Fitting a nanobody to a charged helix and the strand beside it

Some protein surfaces offer a binder one obvious greasy pocket. This one doesn't. The site combines a helix carrying acidic and basic side chains with a neighboring strand and loop, where small greasy side chains sit among exposed stretches of backbone. A binder has to satisfy charges of both signs, find enough nonpolar surface to rest against, and meet the backbone's hydrogen-bonding groups. What kind of side chain does each spot want?

The target is a putative Se/S carrier protein-like domain-containing protein from a Coriobacteriales bacterium, and the sequence used may be one domain of it. The binder is a nanobody, a single antibody domain that reaches its target through three loops, CDR1, CDR2 and CDR3. The structures here are computed models, and every effect on binding comes from a computed interface score rather than an experiment. Whether any of these designs really binds is unknown.

Target sequence: MTNFYVLFESHTYGMALYRYCRDRNICVRISPTPRAASVCCGMSLLVSPEDIEAVRKCIEESGIAVLKVVELPQQINPKRDIYC

Starting nanobody: QVQLQESGGGLVQAGGSLRLSCAASGRTDILFVTGWFRQAPGKEREFVATIFKFGGRTYYTDSVKGRFTISRDNAKNTVYLQMNSLKPDDTAVYYCAADLGATSGMYRPEFYDYWGQGTQVTVSS

Folding the sequences together gives this model.
């Protein structure tokens, strides 16, 4: 089981994509950036495998800058990151 | 996880054409950005062209605009680079590269996770 993290150079880009996706009822969750990807800002978007294709379409359509998308093993769900 | 295989390189006269192919296999569903880079002897690997998976947006380095066309055949998981009006300066090893979602760094080789082994293109005068 894996999840995807969308990484950004700044919180501004991260919040822009978050709002874009949520306005379209696409499940993205704000998450702390994993330590394995700590070369960027501390905010990331956590995306399940079922939703990553929709998020990628949003990235392409919106043109919002994304630094990287990484696939990482699924973590135990912290209480604060379980809402969509 | 993902394998990329280039083909279509070779020797061609200036003014000629070649079409490069990049066939992807494995977990191709996770790929988002696919592009071509090239490296001439004694030079750094440089961006040539890229294509996005869904809307098909394309980007080109200035020196190839109007001469090269990148395209995608999703049924074959293959990206093509049609190279027309070739010049000796286009001589290089051409590499196919793919990534999961970078957009701000699509011009930079370090942002791509998957690479082919390269195919030689030689343009003689």
């Amino acid at each position: 089981m894996t999840n995807f993290y969308v990484l950004f150079e700044s919180h501004t880009y991260g919040m822009a994509l978050y709002r874009y996706c949520r306005d379209r009822n696409i499940c993205v969750r704000i998450s702390p950036t994993p330590r394995a990807a700590s070369v960027c800002c501390g905010m990331s978007l956590l995306v399940s495998p079922e939703d990553i294709e929709a998020v990628r379409k949003c990235i392409e359509e919106s043109g919002i800058a994304v630094l990287k998308v990484v696939e990482l093993p699924q973590q135990i769900n912290p209480k604060r990151d379980i809402y969509c | 996880q993902v394998q990329l295989q280039e083909s279509g390189g070779g020797l061609v006269q200036a003014g000629g054409s070649l079409r490069l192919s990049c066939a992807a296999s494995g977990r191709t569903d996770i790929l988002f950005v696919t592009g071509w880079f090239r490296q001439a002897p004694g030079k750094e690997r440089e961006f040539v062209a890229t294509i996005f998976k869904f809307g098909g947006r394309t980007y080109y380095t200035d020196s190839v605009k109007g001469r090269f066309t990148i395209s995608r055949d999703n049924a074959k998981n293959t990206v093509y680079l049609q190279m027309n009006s070739l010049k000796p300066d286009d001589t290089a090893v051409y590499y196919c590269a793919a990534d999961l979602g970078a957009t701000s760094g699509m011009y930079r080789p370090e942002f791509y996770d998957y690479w082919g082994q390269g195919t030689q293109v030689t343009v003689s005068s």

Residues are numbered sequentially along each chain, not by an antibody scheme. On the target, the helix supplies Glu53, Arg56, Lys57, Ile59, Glu60 and Glu61; the strand and loop region supplies Glu9, Ile64, Ala65, Val66, Leu67, Lys68, Val69 and Glu71, with Phe4 nearby. In the starting model, the nanobody's CDR1 and CDR2 mostly cover the helix, while CDR3 runs along the strand and loop. Each round tests one or more changes on the template, meaning the best-predicted design at that point.

Round 1 makes F32N in CDR1 and S104N in CDR3. What's the binding verdict on F32N/S104N?

Prediction: unfavorable, with much weaker binding; the template stays as it was. The nanobody's Phe32 lies against the target's Arg56, Ile59 and Glu60, and its Ser104 hydrogen-bonds to Val66 through both backbone and side chain. The model can't place either Asn reliably. Asn is smaller and more polar than Phe, so lost nonpolar contact at 32 is a plausible cause, though the two changes aren't separated.

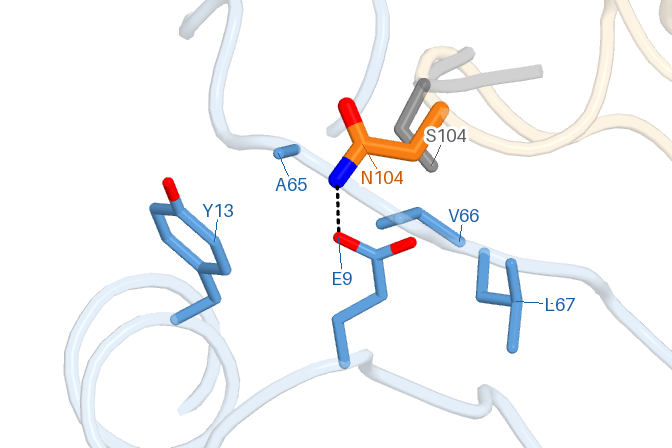
Close-up of S104N, with the old side chain gray, the new one orange and target residues Glu9, Tyr13, Ala65, Val66 and Leu67 blue. In every panel, a dashed line is a polar contact in that particular model; some don't hold up in repeat predictions, and the text doesn't count them.

Round 2 makes I30L in CDR1 with F54R and R57L in CDR2. What's the likely effect of I30L/F54R/R57L?

Prediction: likely a loss in binding, so the template is unchanged. In it, the backbone of Ile30 hydrogen-bonds to the target's Arg56, Phe54 covers Glu53, Arg56 and Lys57, and the Arg57 side chain hydrogen-bonds to the backbone of Glu60. None of the three replacements has a trustworthy position in the model. One likely problem is that Arg54 brings positive charge toward the target's own Arg56 and Lys57, but the blame can't be divided among the three.

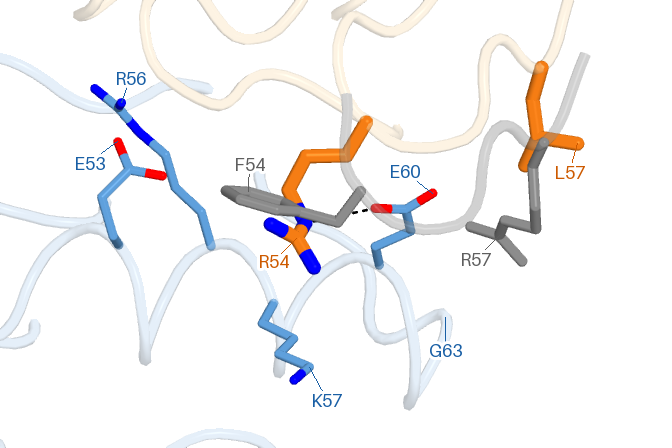
Close-up of F54R and R57L beside target residues Glu53, Arg56, Lys57, Glu60 and Gly63.

Round 3 makes G55E in CDR2 with S104M and D113W in CDR3. Explain what G55E/S104M/D113W does to the binding of the nanobody.

Prediction: it impairs binding, and the template carries on. Gly55 offers a backbone hydrogen bond to the target's Glu60, Ser104 holds Val66, and Asp113 forms a salt bridge with Lys68. The new side chains are all poorly defined in the model. Glu55 would put a negative charge near the acidic Glu60, and Trp113 has no charge to offer Lys68; either could contribute to the loss.

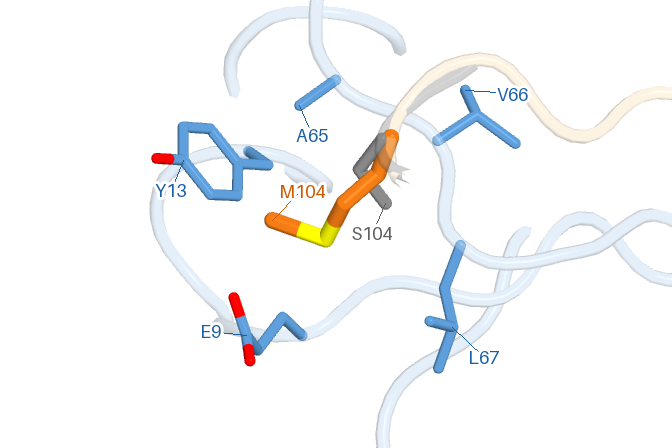
Close-up of S104M with target residues Glu9, Tyr13, Ala65, Val66 and Leu67.

Round 4 makes F32I in CDR1 and S104V in CDR3. Is the interaction with the target likely to be reinforced by F32I/S104V?

Prediction: no, likely undermined, so the template remains. These are the positions from round 1, where Phe32 covers the target's Arg56, Ile59 and Glu60 and Ser104 bonds to Val66. Both replacements are greasy this time, yet neither settles into a reliable position. Ile lacks the broad aromatic face of Phe, which may matter at 32, but this pairing doesn't show which change costs more.

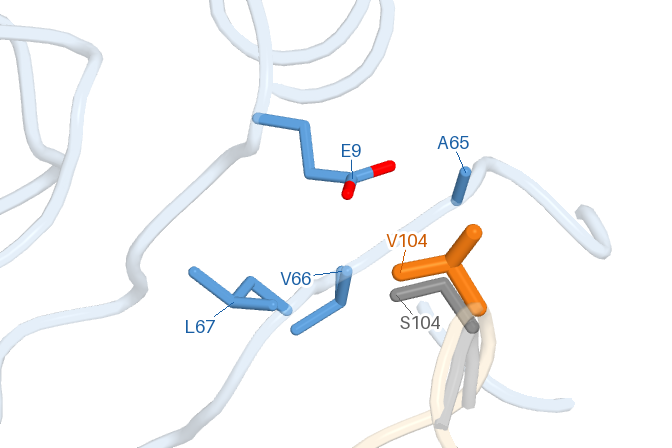
Close-up of S104V with target residues Glu9, Ala65, Val66 and Leu67.

Round 5 makes a single change in CDR3, A102S. What's the binding verdict on A102S?

Prediction: favorable, with stronger binding, and A102S joins the template. Ala102 makes only slight contact with the target's Val66, Leu67 and Lys68. Ser102 uses its side chain to hydrogen-bond to the backbone of Leu67, and Phe111 of the nanobody gains a backbone hydrogen bond to Lys68. The likely reason is simple: a small polar group now meets a polar stretch of target backbone.

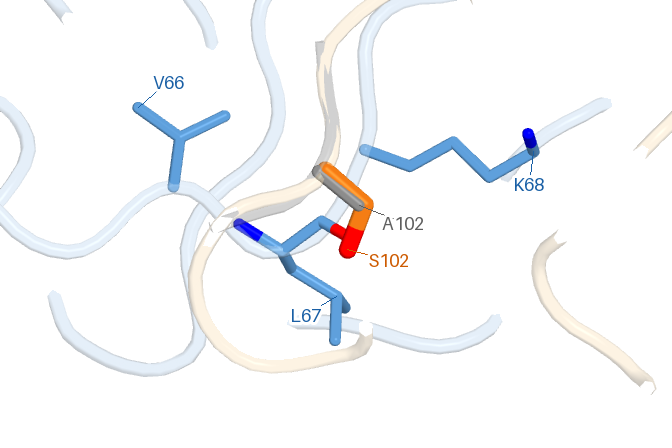
Close-up of A102S with target residues Val66, Leu67 and Lys68.

Round 6 makes F54W in CDR2 and D99Y in CDR3. What's the likely effect of F54W/D99Y?

Prediction: likely a large loss in binding, so the template holds. Phe54 covers the target's Glu53, Arg56 and Lys57 and makes a backbone hydrogen bond to Glu60, while Asp99 forms a salt bridge with Lys68. The model gives no dependable placement for Trp54 or Tyr99. Trp is aromatic like Phe but bulkier, and Tyr99 gives up the negative charge facing Lys68, so size and charge are both suspects.

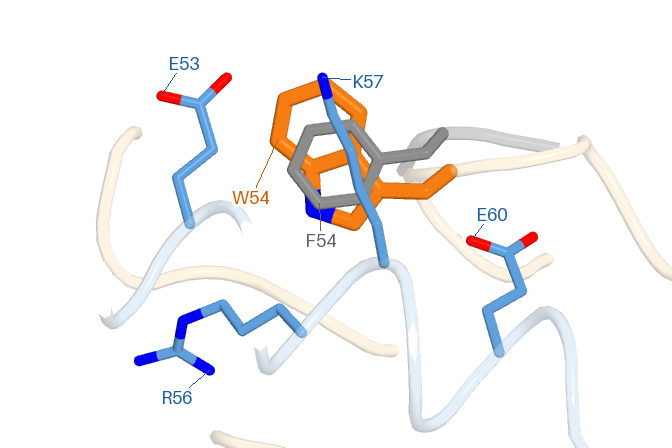
Close-up of F54W with target residues Glu53, Arg56, Lys57 and Glu60.

Round 7 makes F52S in CDR2 and S102Y in CDR3. Explain what F52S/S102Y does to the binding of the nanobody.

Prediction: it impairs binding severely, and the template is kept. Phe52 rests against the target's Glu60, and Ser102 hydrogen-bonds to the backbone of Leu67. Neither replacement can be positioned with confidence. The pair swaps sizes, with a small polar group where a large greasy one was and a bulky ring where a small group fitted, and a poor fit at either place could explain the drop.

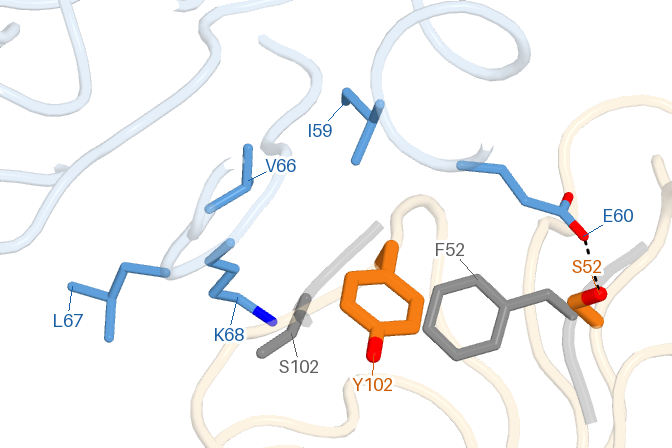
Close-up of F52S and S102Y with target residues Ile59, Glu60, Val66, Leu67 and Lys68.

Round 8 makes F32I in CDR1 and F52L in CDR2. Is the interaction with the target likely to be reinforced by F32I/F52L?

Prediction: no, likely undermined by a wide margin, so the template is untouched. Phe32 covers the target's Arg56, Ile59 and Glu60, and Phe52 also lies against Glu60. The modelled positions of Ile32 and Leu52 are uncertain. Two aromatic rings give way to smaller side chains on the same helix, so reduced coverage is a fair inference. This round alone can't say which ring matters more.

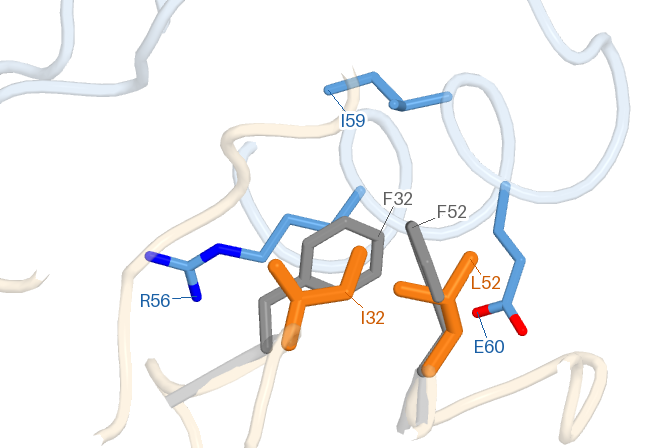
Close-up of F32I and F52L with target residues Arg56, Ile59 and Glu60.

Round 9 makes one change in CDR1, I30Y. What's the binding verdict on I30Y?

Prediction: unfavorable, with weaker binding; Ile30 stays in the template. Ile30 contributes a backbone hydrogen bond to the target's Arg56. Tyr30 keeps that bond and adds contact with the target's Phe4 and Glu71, so on paper it does more. The contacts don't explain the loss. Tyr's greater bulk may carry a cost that they don't show.

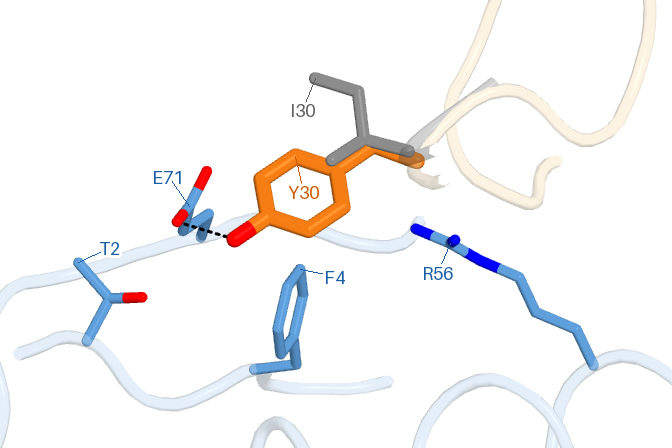
Close-up of I30Y with target residues Thr2, Phe4, Arg56 and Glu71.

Round 10 makes one change in CDR2, F54Y. What's the likely effect of F54Y?

Prediction: likely no real change, so the template keeps Phe54. Both residues cover the target's Glu53, Arg56 and Lys57, and both make the backbone hydrogen bond to Glu60. Tyr is essentially Phe with an added hydroxyl, and the model shows no new target contact from that group. With the same aromatic surface in the same place, a neutral result makes sense.

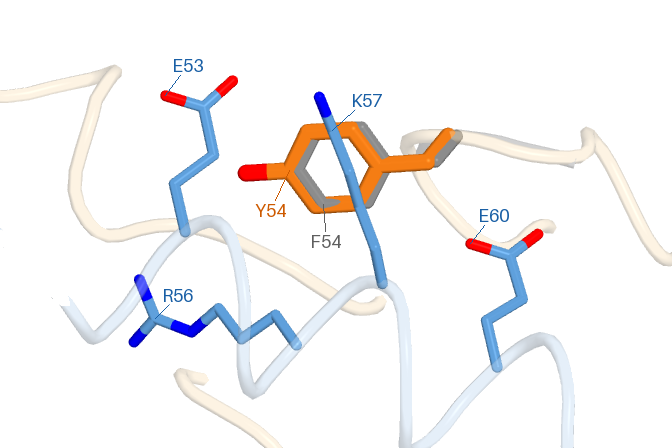
Close-up of F54Y with target residues Glu53, Arg56, Lys57 and Glu60.

Round 11 makes R27S and I30V, both in CDR1. Explain what R27S/I30V does to the binding of the nanobody.

Prediction: it impairs binding, and the template stands. Arg27 forms a salt bridge with the target's Glu71, and Ser27 finds no lasting partner there. Val30 keeps the backbone hydrogen bond to Arg56 that Ile30 makes. Losing the positive charge opposite Glu71 is the likelier cause, although the trimmed side chain at 30 may also contribute.

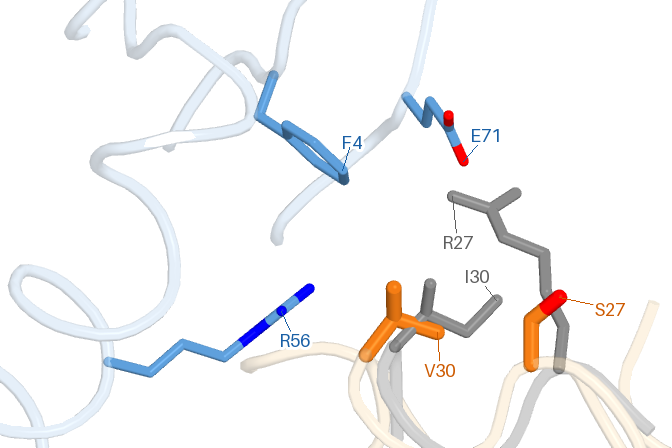
Close-up of R27S and I30V with target residues Phe4, Arg56 and Glu71.

Round 12 makes F52L and F54Y, both in CDR2. Is the interaction with the target likely to be reinforced by F52L/F54Y?

Prediction: yes, likely reinforced, and both changes enter the template. Leu52 still rests against the target's Glu60, as Phe52 did, and Tyr54 repeats the contacts of Phe54. Arg57 of the nanobody now also lies against Glu60. Since F54Y alone made no real difference in round 10, the gain points to F52L. Perhaps the smaller Leu leaves more room for Arg57.

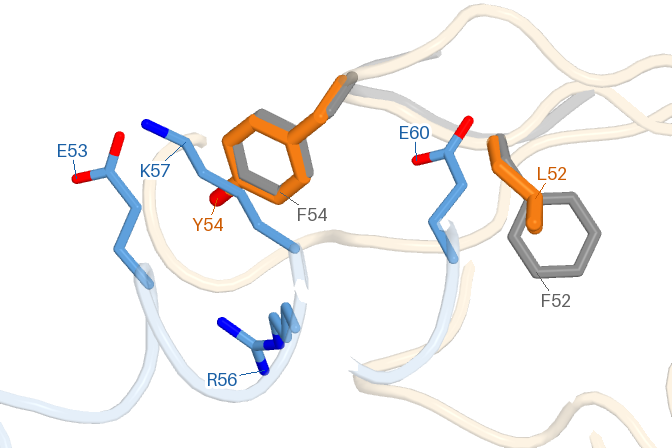
Close-up of F52L and F54Y with target residues Glu53, Arg56, Lys57 and Glu60.

Round 13 makes L52R and Y54V, both in CDR2. What's the binding verdict on L52R/Y54V?

Prediction: unfavorable, with much weaker binding, so the template keeps Leu52 and Tyr54. Arg52 forms a salt bridge with the target's Glu60, and so does the nanobody's Arg57. But Val54 touches only Lys57 and Glu60, losing Glu53, Arg56 and the backbone hydrogen bond to Glu60. Phe32 also loses Ile59 and Glu60, and Gly55 its backbone hydrogen bond to Glu60. The added charge pairs apparently don't repay that lost coverage.

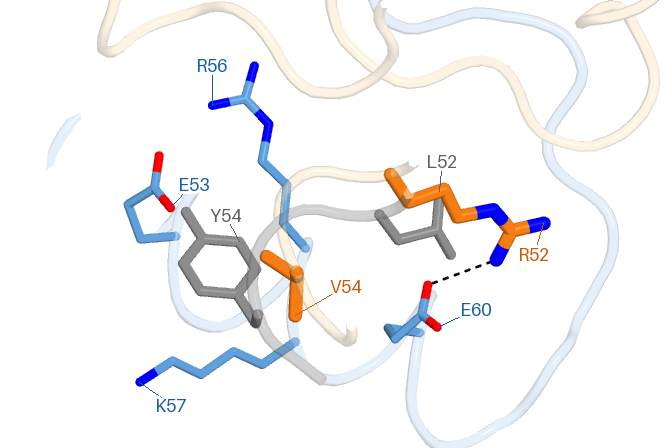
Close-up of L52R and Y54V with target residues Glu53, Arg56, Lys57 and Glu60.

Round 14 makes one change in CDR2, L52M. What's the likely effect of L52M?

Prediction: likely a loss in binding, so Leu52 remains in the template. Both Leu and Met rest against the target's Glu60, and no other contact is seen to come or go. Both are nonpolar and similar in size, so the contacts leave this result unexplained. It does suggest that position 52 is sensitive to side-chain shape as well as greasiness.

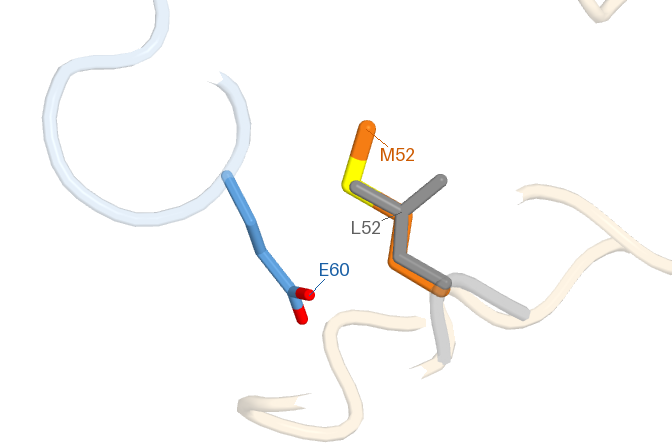
Close-up of L52M with target residue Glu60.

Round 15 makes F32Y in CDR1 and Y54H in CDR2. Explain what F32Y/Y54H does to the binding of the nanobody.

Prediction: it impairs binding, and the template is retained. Tyr32 hydrogen-bonds to the target's Glu60 but now lies only against Arg56, no longer against Ile59. His54 hydrogen-bonds to Glu53 and still covers Arg56 and Lys57, while the nanobody's Lys53 gains a salt bridge with Glu53. The tally of polar contacts rises, yet nonpolar coverage falls, and that trade looks unfavorable here. The two changes can't be judged separately.

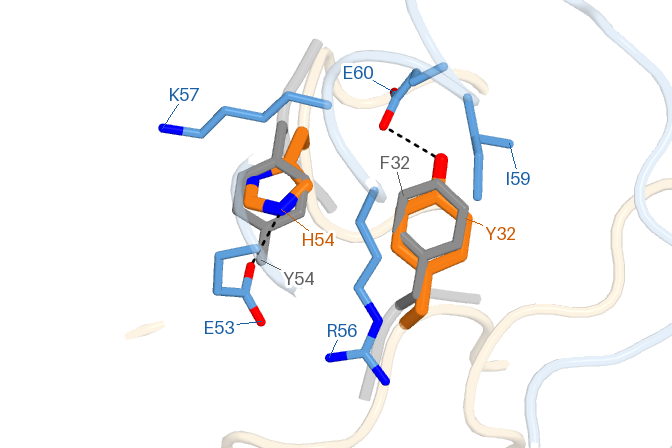
Close-up of F32Y and Y54H with target residues Glu53, Arg56, Lys57, Ile59 and Glu60.

Round 16 makes D29S in CDR1 and G55Q in CDR2. Is the interaction with the target likely to be reinforced by D29S/G55Q?

Prediction: yes, likely reinforced, and both changes join the template. Residue 29 grazes the target's Arg56 as either Asp or Ser, so its contacts offer no explanation. Gln55 keeps Gly55's backbone hydrogen bond to Glu60 and adds a side chain that lies against Glu60 and Glu61. Arg57 also gains a side-chain hydrogen bond to the backbone of Glu61. The extra reach at 55 is the more visible benefit, but D29S isn't ruled out as a contributor.

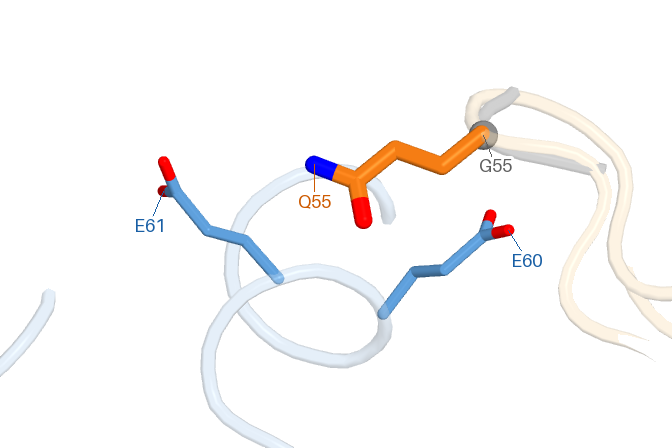
Close-up of G55Q with target residues Glu60 and Glu61.

Round 17 makes V33A in CDR1 and S104I in CDR3. What's the binding verdict on V33A/S104I?

Prediction: indifferent, with no real change, so the template keeps Val33 and Ser104. Residue 33 has no lasting target contact either way. Ile104 gives up Ser's side-chain hydrogen bond to the backbone of Val66, keeps the backbone-to-backbone one, and covers the target's Glu9, Ala65 and Leu67. Thr103 gains a hydrogen bond to the backbone of Ile64, while Asp99 loses its salt bridge with Lys68 and Phe111 its backbone hydrogen bond there. Gains and losses seem to balance.

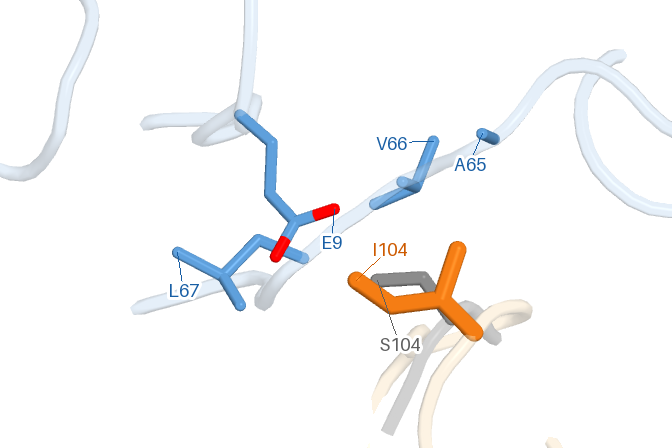
Close-up of S104I with target residues Glu9, Ala65, Val66 and Leu67.

Round 18 makes V33A in CDR1, Q55L in CDR2 and S104I in CDR3. What's the likely effect of V33A/Q55L/S104I?

Prediction: likely a gain in binding, and all three changes enter the template. Ile104 behaves as in round 17, and again the contacts of Asp99 and Phe111 with Lys68 disappear; Leu100 also stops touching Val69. Ser102 gains a hydrogen bond to the backbone of Val66. Leu55 keeps the same listed contacts with Glu60 and Glu61 as Gln55. Because V33A/S104I was neutral on this same template, the gain points to Q55L. A nonpolar side chain may suit the spot better than a polar one that finds no hydrogen bond of its own.

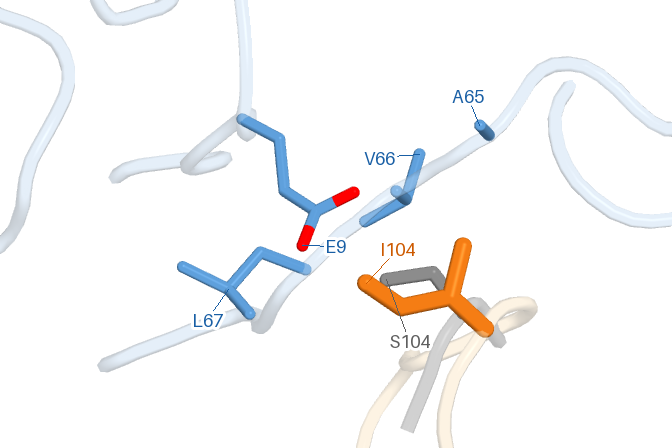
Close-up of S104I with target residues Glu9, Ala65, Val66 and Leu67.

Round 19 makes one change in CDR2, Y54F. Explain what Y54F does to the binding of the nanobody.

Prediction: it leaves binding unchanged, so Tyr54 stays in the template. Phe54 covers the same Glu53, Arg56 and Lys57 on the target and keeps the backbone hydrogen bond to Glu60. Phe111 of the nanobody picks up contact with Lys68, without a visible benefit. This mirrors round 10: the aromatic ring seems to matter, and the hydroxyl doesn't.

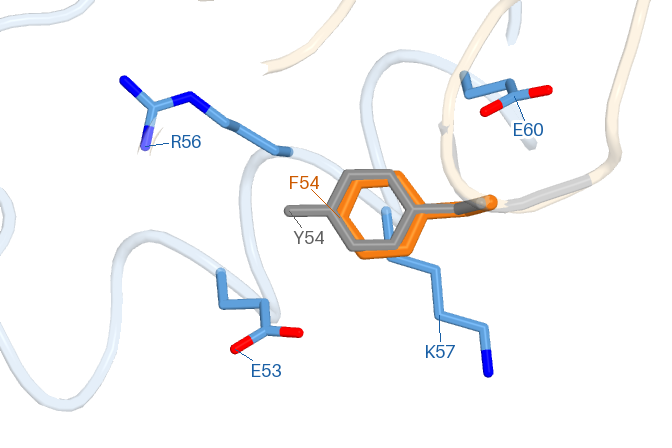
Close-up of Y54F with target residues Glu53, Arg56, Lys57 and Glu60.

The best-predicted design is therefore the template from round 18. It differs from the starting nanobody by D29S, V33A, F52L, F54Y, G55L, A102S and S104I, and its predicted binding is much stronger than the start's.

Final nanobody: QVQLQESGGGLVQAGGSLRLSCAASGRTSILFATGWFRQAPGKEREFVATILKYLGRTYYTDSVKGRFTISRDNAKNTVYLQMNSLKPDDTAVYYCAADLGSTIGMYRPEFYDYWGQGTQVTVSS

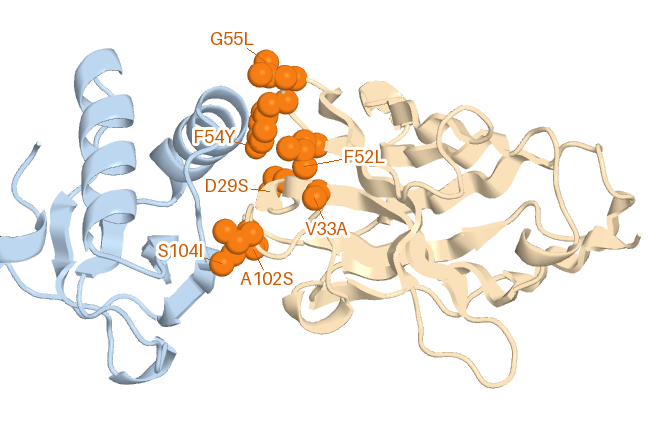
The whole final complex, with the target pale blue, the nanobody pale orange and the side chains that differ from the start shown as orange spheres.

So what does this target want from a binder? On the helix, the predictions favor shape and nonpolar coverage first, with charges placed selectively. Position 54 wants a flat aromatic ring over Glu53, Arg56 and Lys57: Phe and Tyr are interchangeable, while Arg, Trp, Val and His all appear in losing combinations. Position 32 looks best as Phe, since Asn, Ile and Tyr each fare poorly, though always alongside another change. Position 52 favors Leu against Glu60; Met is worse on its own, and Ser and Arg fall in losing pairs. Position 55 favors a side chain that reaches Glu60 and Glu61, with Leu predicted better than Gln. Glu there is best avoided beside those acids, though it was tested only in company.

Charge helps where it has a clear partner. Arg27 faces Glu71, and Arg57 hydrogen-bonds to the backbone of Glu60 and Glu61; the rounds that replace them lose, again with other changes present. Ile30 is worth keeping, because Tyr is worse alone despite making more contacts. By contrast, a salt bridge to Lys68 looks dispensable: the final model has none.

Along the strand and loop, the predictions favor meeting the backbone. Ser102 is small and polar enough to do so, and is the clearest single gain. Thr103 hydrogen-bonds to the backbone of Ile64 and Val66 but was never varied. Position 104 accepts Ser or Ile while keeping its backbone bond to Val66; Asn, Met and Val there appear only in losing combinations, so their own effects stay uncertain. The broader caution is that adding polar or charged contacts doesn't reliably improve predicted binding when it costs coverage of the helix.